# A minibinder interface on N-acetyldiaminobutyrate dehydratase

The starting design, a 66-residue minibinder, lay against N-acetyldiaminobutyrate dehydratase from Rhodobacterales with a loop, a short strand and two helices. All structures and binding effects described here were predicted from computer-generated interfaces, and none was measured.

Target sequence: MPDTGLSPVTVIDSRFTRKPLPLVRGAGQAFAVLYPENGAEYRTFNVIELTPGDVTRDLSHAEECVYYIESGSGLIRDLSDDAPQDLVEGSMIHIGVGDSYRLEAGDAGMRLIGGCVPVDPALYDLTEEEGSPA

Starting binder sequence: QRPSRYDAADYPKGKPLVFRLDTLEDLRDFIRFIRAYSADDPGRAAYRTQFAIDEFLERMRRRAAQ

Computed backbone of the complex, before any changes:
């Protein structure tokens, strides 16, 4: 859906509309459902699926993000002081502008949904990390 | 009870913050935090608040189905 977001309702099914995001170190995956190429200038919606033991790459954003832990458990590591905070199903994460973090899945893995509001376009221009798993 | 973790005046800036959304009290505390934290941008605060309400309601539906 191309333009300004003035349409009354848009339905997006994440099983059929995905943009891969190179955020996961491990066997899991991340992808965008609502993102700039499909008209997302204000709200974004990403899914991060971490298998047991996966972590994300080190992350920070130019806009505030919220993520909700839909299932599993793990931790968020504040990269400014290496401090962890536990995540369980039902946790809500607030990531302020410039907060530096990494998500680390526990023994059951961890699935998150959320994103930046408004959009941070740099997230959708990330390339694979050097040394990413083959 | 976790009053200091949900009072925006007590939260350090520049750090990722984790909240629980297990109860209505938890949801109310997160909404209060977001409104205080994003006071200079009420529109963004409103969107983040609605996201938390939606996820709380979905969690309640899932728990009721178990």
């Amino acid at each position: 859906m191309p333009d300004t977001g003035l349409s009354p309702v848009t339905v997006i099914d994440s099983r059929f509309t995905r943009k891969p995001l190179p955020l996961v170190r491990g066997a899991g995956q991340a992808f965008a459902v609502l993102y700039p190429e499909n008209g997302a200038e204000y709200r974004t919606f990403n899914v991060i699926e971490l298998t047991p033991g996966d972590v994300t790459r080190d992350l920070s954003h130019a806009e505030e993000c919220v993520y909700y832990i839909e299932s599993g458990s793990g931790l968020i590591r504040d990269l400014s002081d290496d401090a962890p905070q536990d995540l369980v199903e039902g946790s809500m994460i607030h990531i302020g502008v410039g907060d530096s973090y990494r998500l680390e899945a526990g023994d059951a893995g961890m699935r998150l949904i959320g994103g930046c509001v408004p959009v941070d376009p740099a997230l959708y221009d990330l390339t694979e990390e050097e040394g990413s798993p083959a | 009870q976790r009053p200091s973790r949900y009072d925006a005046a007590d939260y350090p800036k520049g750090k990722p913050l984790v909240f629980r959304l297990d109860t209505l009290e938890d949801l109310r505390d997160f909404i209060r935090f977001i409104r205080a934290y994003s006071a200079d941008d009420p529109g963004r605060a409103a969107y983040r608040t609605q996201f938390a309400i939606d996820e709380f309601l979905e969690r309640m539906r899932r728990r009721a189905a178990q």

The binder's strand paired with the target backbone at G90, M92 and H94, while the preceding loop met target D78, D81 and D99. The first helix covered target M92, H94 and E64, and the second ran from target Y42 and V117 across V66 to Y68. Each mutant was made from, and compared with, the best design so far, called the template.

## The interface rim and the binder's strand

S38E+R59L was expected to be a weaker binder than the starting design. Binder S38 had hydrogen-bonded to target E64, whereas R59 only grazed target Y68, E89 and G90. A glutamate beside E64 may have been repelled, but the mutant could not be placed reliably.

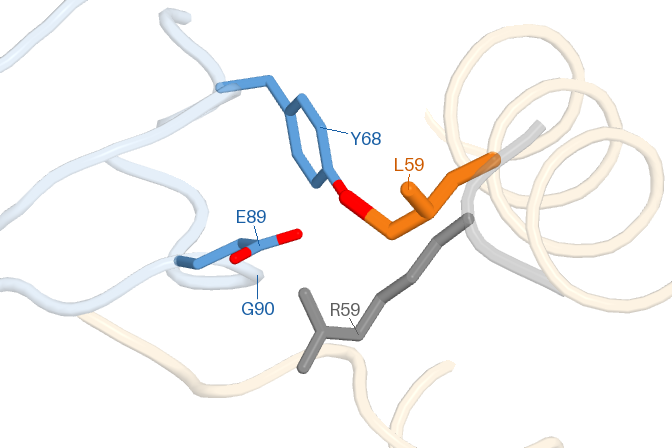
R59L near target Y68, E89 and G90, with the old side chain in gray, the new one in orange and target residues in blue. Here and below, any dashes link polar atoms that lie close in one sampled model; a bond that most other predictions lack is treated as absent in the text.

G14N+P16K was also predicted to bind more weakly. In the binder's loop, G14 had brushed target D99, and P16 had rested on target I76, D78 and D99. Glycine and proline may have shaped this approach to the strand, although no dependable pose emerged to test the idea.

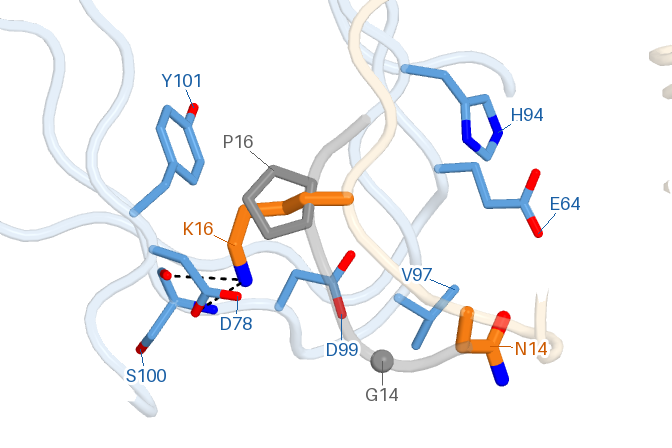
P16K and G14N near target D78, H94, V97 and D99.

L17V+E55F gave a stronger predicted binder and became the template. V17 kept the strand's backbone hydrogen bond to target H94. On the second helix, F55 retained the glutamate's contacts with target Y68 and I113 and added M92. An aromatic ring plausibly suited this nonpolar patch, but neither substitution was tested alone.

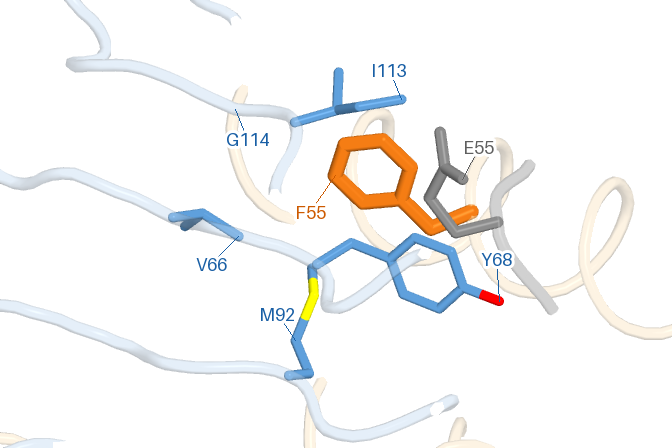
E55F with target Y68, M92 and I113.

K15D+R59D was expected to be a far weaker binder. Binder K15 had formed salt bridges with target D78 and D81, and R59 in this template had one with target E89. Both substitutions put acids where bases had faced acids, suggesting repulsion, though the mutant's position remained uncertain.

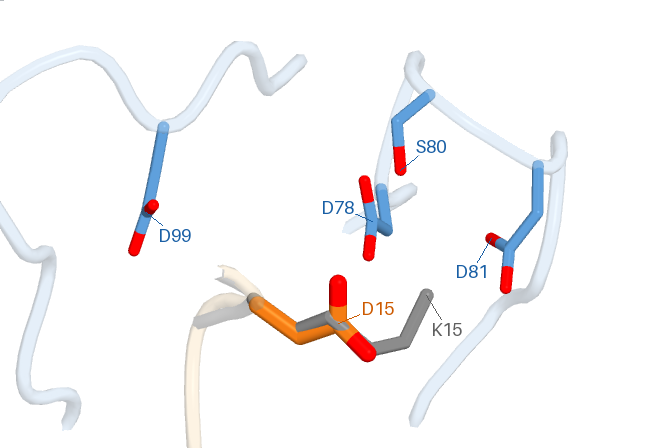
K15D near target D78, S80, D81 and D99.

## The helices over target E64, V66 and V117

With Y47M+A52E, predicted binding weakened. Binder Y47 had lain against target Y42, R43 and V117, and methionine lost V117 while keeping Y42 and a backbone hydrogen bond to R43. E52 brought a charge close to the nonpolar target V66 and M92 with little contact in return, which may have been costly.

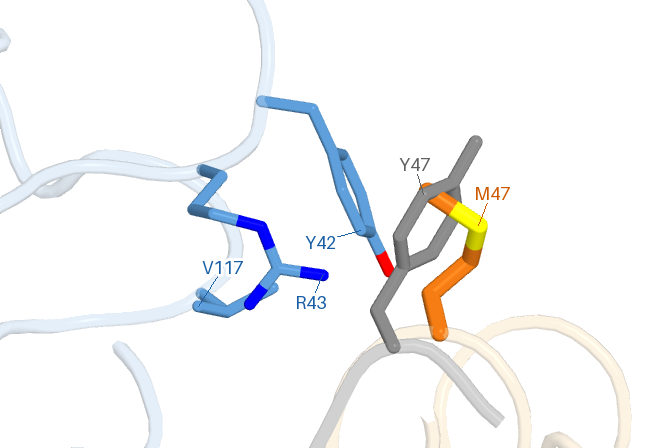
Y47M with target Y42, R43 and V117.

Y37D+Y47I was likewise expected to be a weaker binder. I47 preserved all three of the tyrosine's partners. On the first helix, however, D37 gave up packing against target E64 and H94 and placed a negative charge near E64, making it the likelier cause.

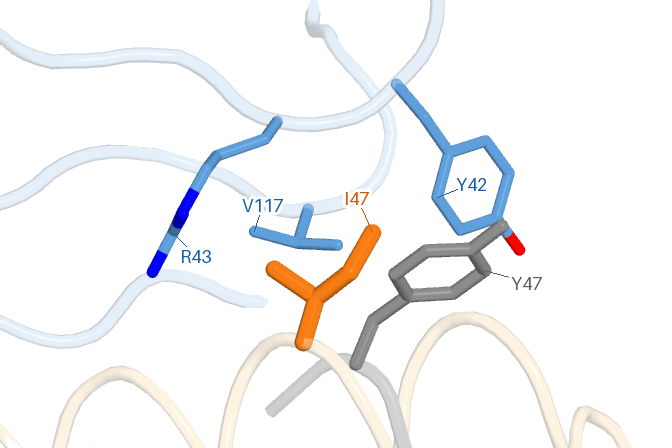
Y47I with target Y42, R43 and V117.

A weaker binder was predicted for F51Y+A52L. Binder F51 had contacted target R43, F45, V66 and V117, of which tyrosine kept only R43. L52 reached target V66 and M92, so the larger neighbour may have crowded the ring, or the added hydroxyl may have fitted poorly.

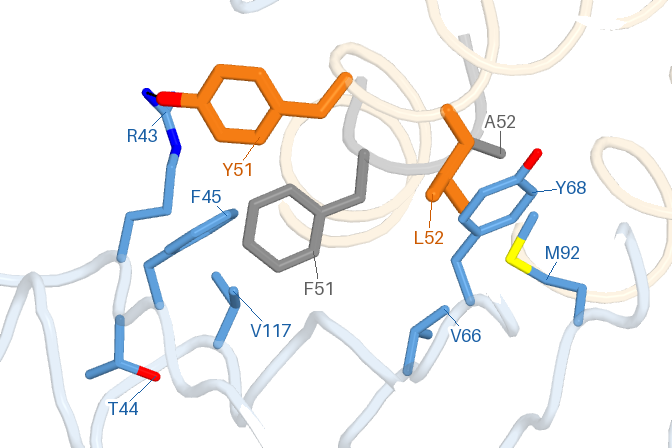
F51Y and A52L near target R43, F45, V66, M92 and V117.

F30L+R59D was expected to bind far more weakly. Binder F30 had covered target V66 and M92 from the first helix, and R59 had touched target Y68 and G90 while pairing with E89. No trustworthy pose was obtained. Both mutants carrying D59 had thus fared very poorly, but each carried a second substitution.

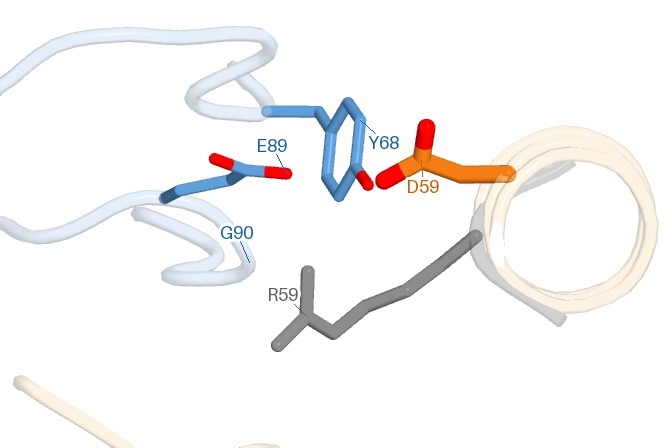
R59D near target Y68, E89 and G90, with the mutant laid onto the template's pose.

R48F alone was expected to be a far stronger binder, and it became the template. The arginine had made a salt bridge with target E64 and a hydrogen bond to the backbone of target V117. Phenylalanine gave up both, but still packed against these residues and extended to target C65 and V66. Burying a ring here was apparently worth more than the polar bonds, perhaps because binder R44 could still pair with E64.

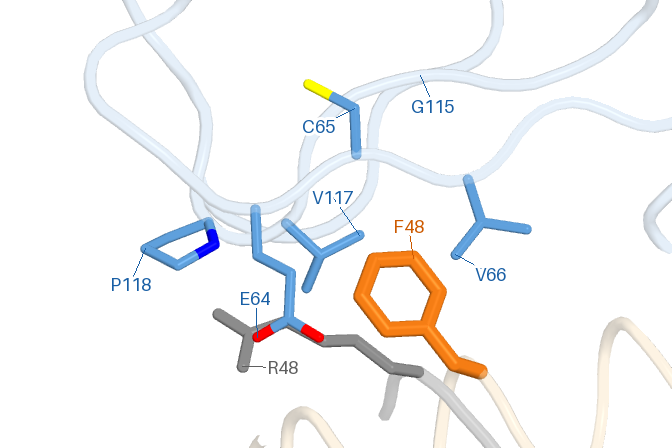
R48F with target E64, C65, V66 and V117.

## The periphery and the loops at target Y42 and E89

D7P+A45V left predicted binding essentially unchanged and was not retained. Neither position, one in the binder's opening loop and one on its second helix, touched the target consistently before or after.

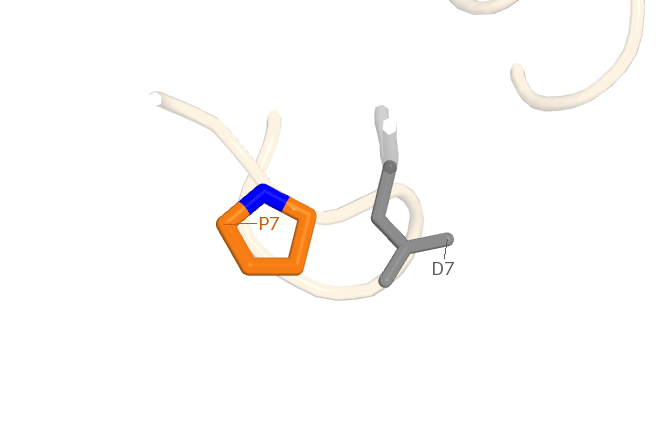
D7P, with no target residue close enough to be drawn.

Y37F was expected to bind about as well as the template. The binder's ring stayed against target E64 and H94 and lost only G96, indicating that the hydroxyl contributed little. The template kept its tyrosine.

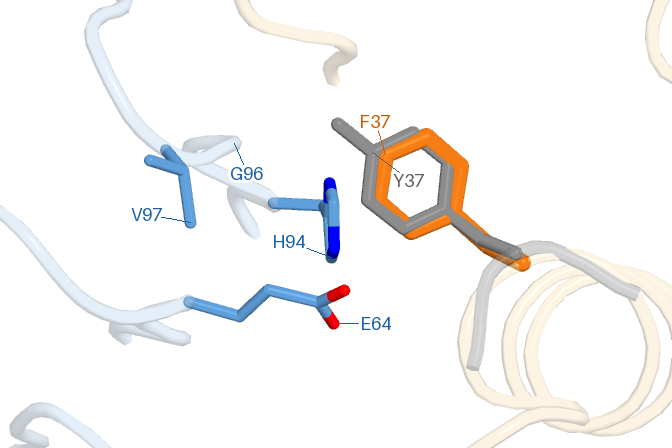
Y37F with target E64, H94 and G96.

G43I+Y47D also made no appreciable difference to predicted binding and was set aside. Binder I43 packed against target Y42, which glycine had only skimmed. D47 kept the contact with target V117 and turned packing against target R43 into a salt bridge. An aromatic residue therefore seemed dispensable at position 47, at least alongside I43.

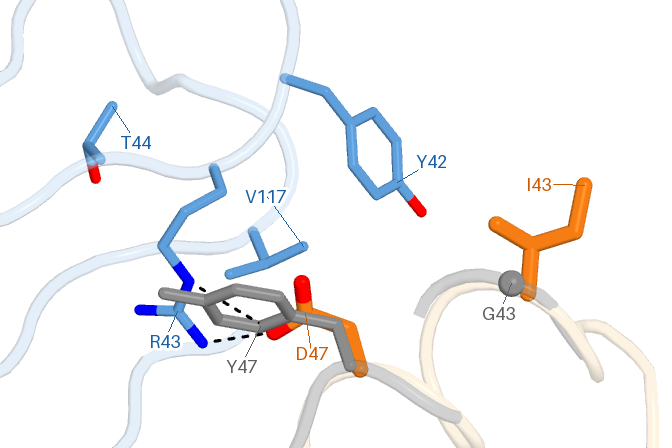
Y47D and G43I with target Y42, R43 and V117.

For R59E, the expectation was an equally good binder, so the template stood. The arginine had packed against target Y68 and G90. Glutamate hydrogen-bonded to Y68 and sat near the like charge of target E89, while binder R62 picked up a salt bridge to E89. Negative charge at position 59 was thus tolerable here and could not by itself explain the D59 mutants.

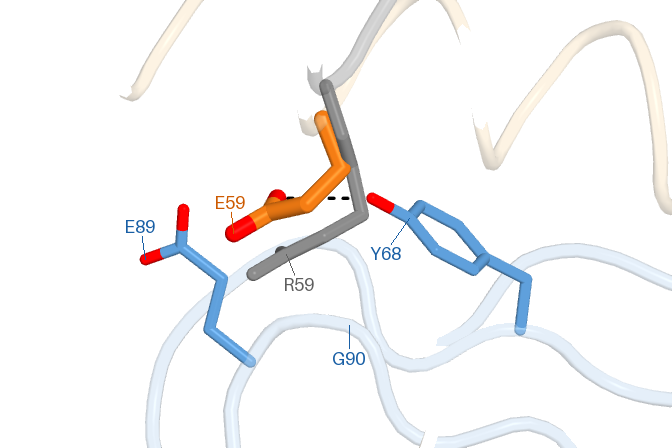
R59E with target Y68, E89 and G90.

## The face around target M92 and Y68

F33M+A52I was expected to be a weaker binder. M33 stayed against target H94, and I52 pressed on target M92, which alanine had scarcely reached. Elsewhere, binder L21 lost its backbone hydrogen bond to target G90 and its contact with Y68, and binder F30 lost target V66. Extra bulk at position 52 may have displaced these neighbours.

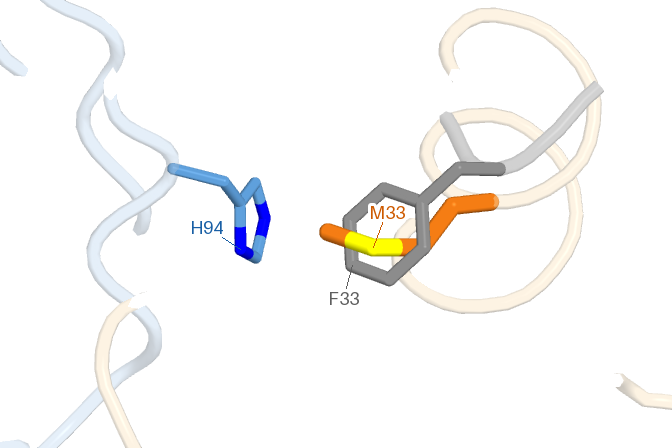
F33M beside target H94.

F55M+L57R was predicted to be a stronger binder and was adopted as the template. M55 kept target Y68 and I113 and added M92, which F55 had not held steadily in the preceding template. Binder F51 also gained target I113. The flexible methionine may have fitted better, but R57, despite having no steady target contact, could have contributed through the binder's own helix.

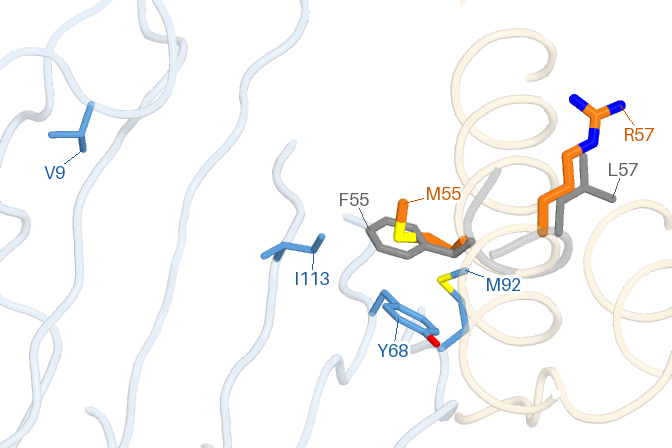
F55M and L57R with target Y68, M92 and I113.

D7S+M55E was expected to be neither a stronger nor a weaker binder and was not kept. Binder position 7 remained away from the target, while E55 lost target M92 and I113 and retained only Y68. The contacts did not explain this tolerance, which cautioned against crediting the earlier gains to position 55 alone.

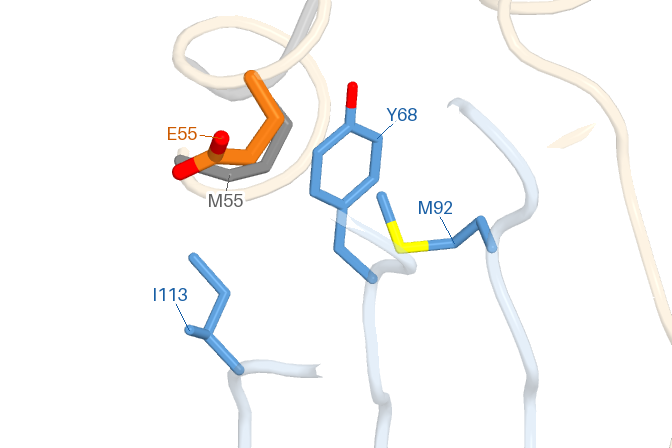
M55E with target Y68, M92 and I113.

R62K produced a comparable predicted binder, leaving the template in place. Near the end of the second helix, lysine maintained the salt bridge with target E89 but lost the hydrogen bond to the backbone of target E70, which evidently mattered little.

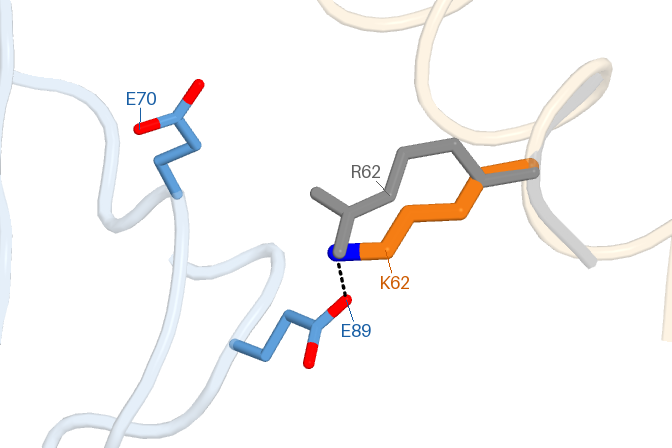
R62K with target E70 and E89.

K15Q+F51L was expected to be a weaker binder. Q15 exchanged the salt bridges with target D78 and D81 for a backbone hydrogen bond to D99. Binder F51 had spanned target V66, Y68, M92 and I113, whereas leucine hardly reached V66. Either loss could have accounted for the result.

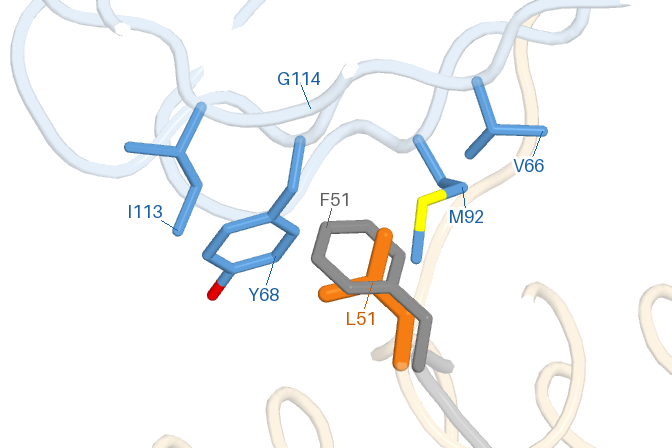
F51L with target V66, Y68, M92 and I113.

Weaker binding was predicted for R44M+F51Y as well. M44 still packed against target E64 and V117 but could not form the arginine's salt bridge with E64. Y51 kept target V66, Y68 and M92 and hydrogen-bonded to the backbone of I113. That bond may not have repaid the burial of a hydroxyl, although the two substitutions were not separated.

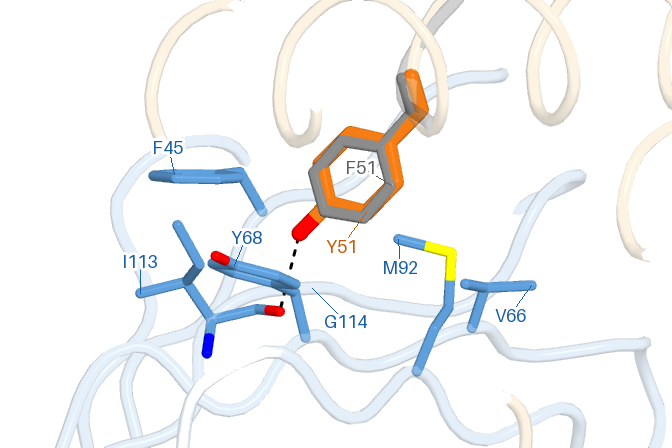
F51Y with target V66, Y68, M92 and I113.

## What the target asks of a binder

The best design carried L17V+R48F+E55M+L57R relative to the start. It had a confidently modelled interface and was expected to be a far stronger binder than the starting design.

Final binder sequence: QRPSRYDAADYPKGKPVVFRLDTLEDLRDFIRFIRAYSADDPGRAAYFTQFAIDMFRERMRRRAAQ

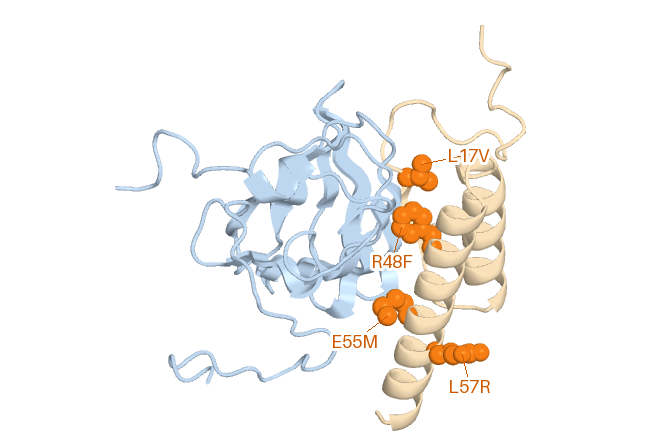
The final complex, with the target in pale blue, the binder in pale orange and side chains that differ from the start as orange spheres.

The predictions favored a strand paired with target G90, M92 and H94, next to an aromatic cluster. The clearest preference was for phenylalanine at binder position 48, over target C65, V66 and V117. Paired substitutions also supported keeping F51 against target V66, Y68 and M92, along with F30 and F33, while position 37 accepted either tyrosine or phenylalanine. Around this core, the predictions favored K15 facing target D78 and D81, R44 and S38 facing target E64, an intact G14 and P16, and a small residue at position 52.

Binder positions 47, 55 and 62 allowed more variety, and position 59 accepted glutamate. The changes to avoid, all inferred from double mutants, were acids at positions 15, 37 and 38, aspartate at 59, larger side chains at 52, and tyrosine or leucine at 51.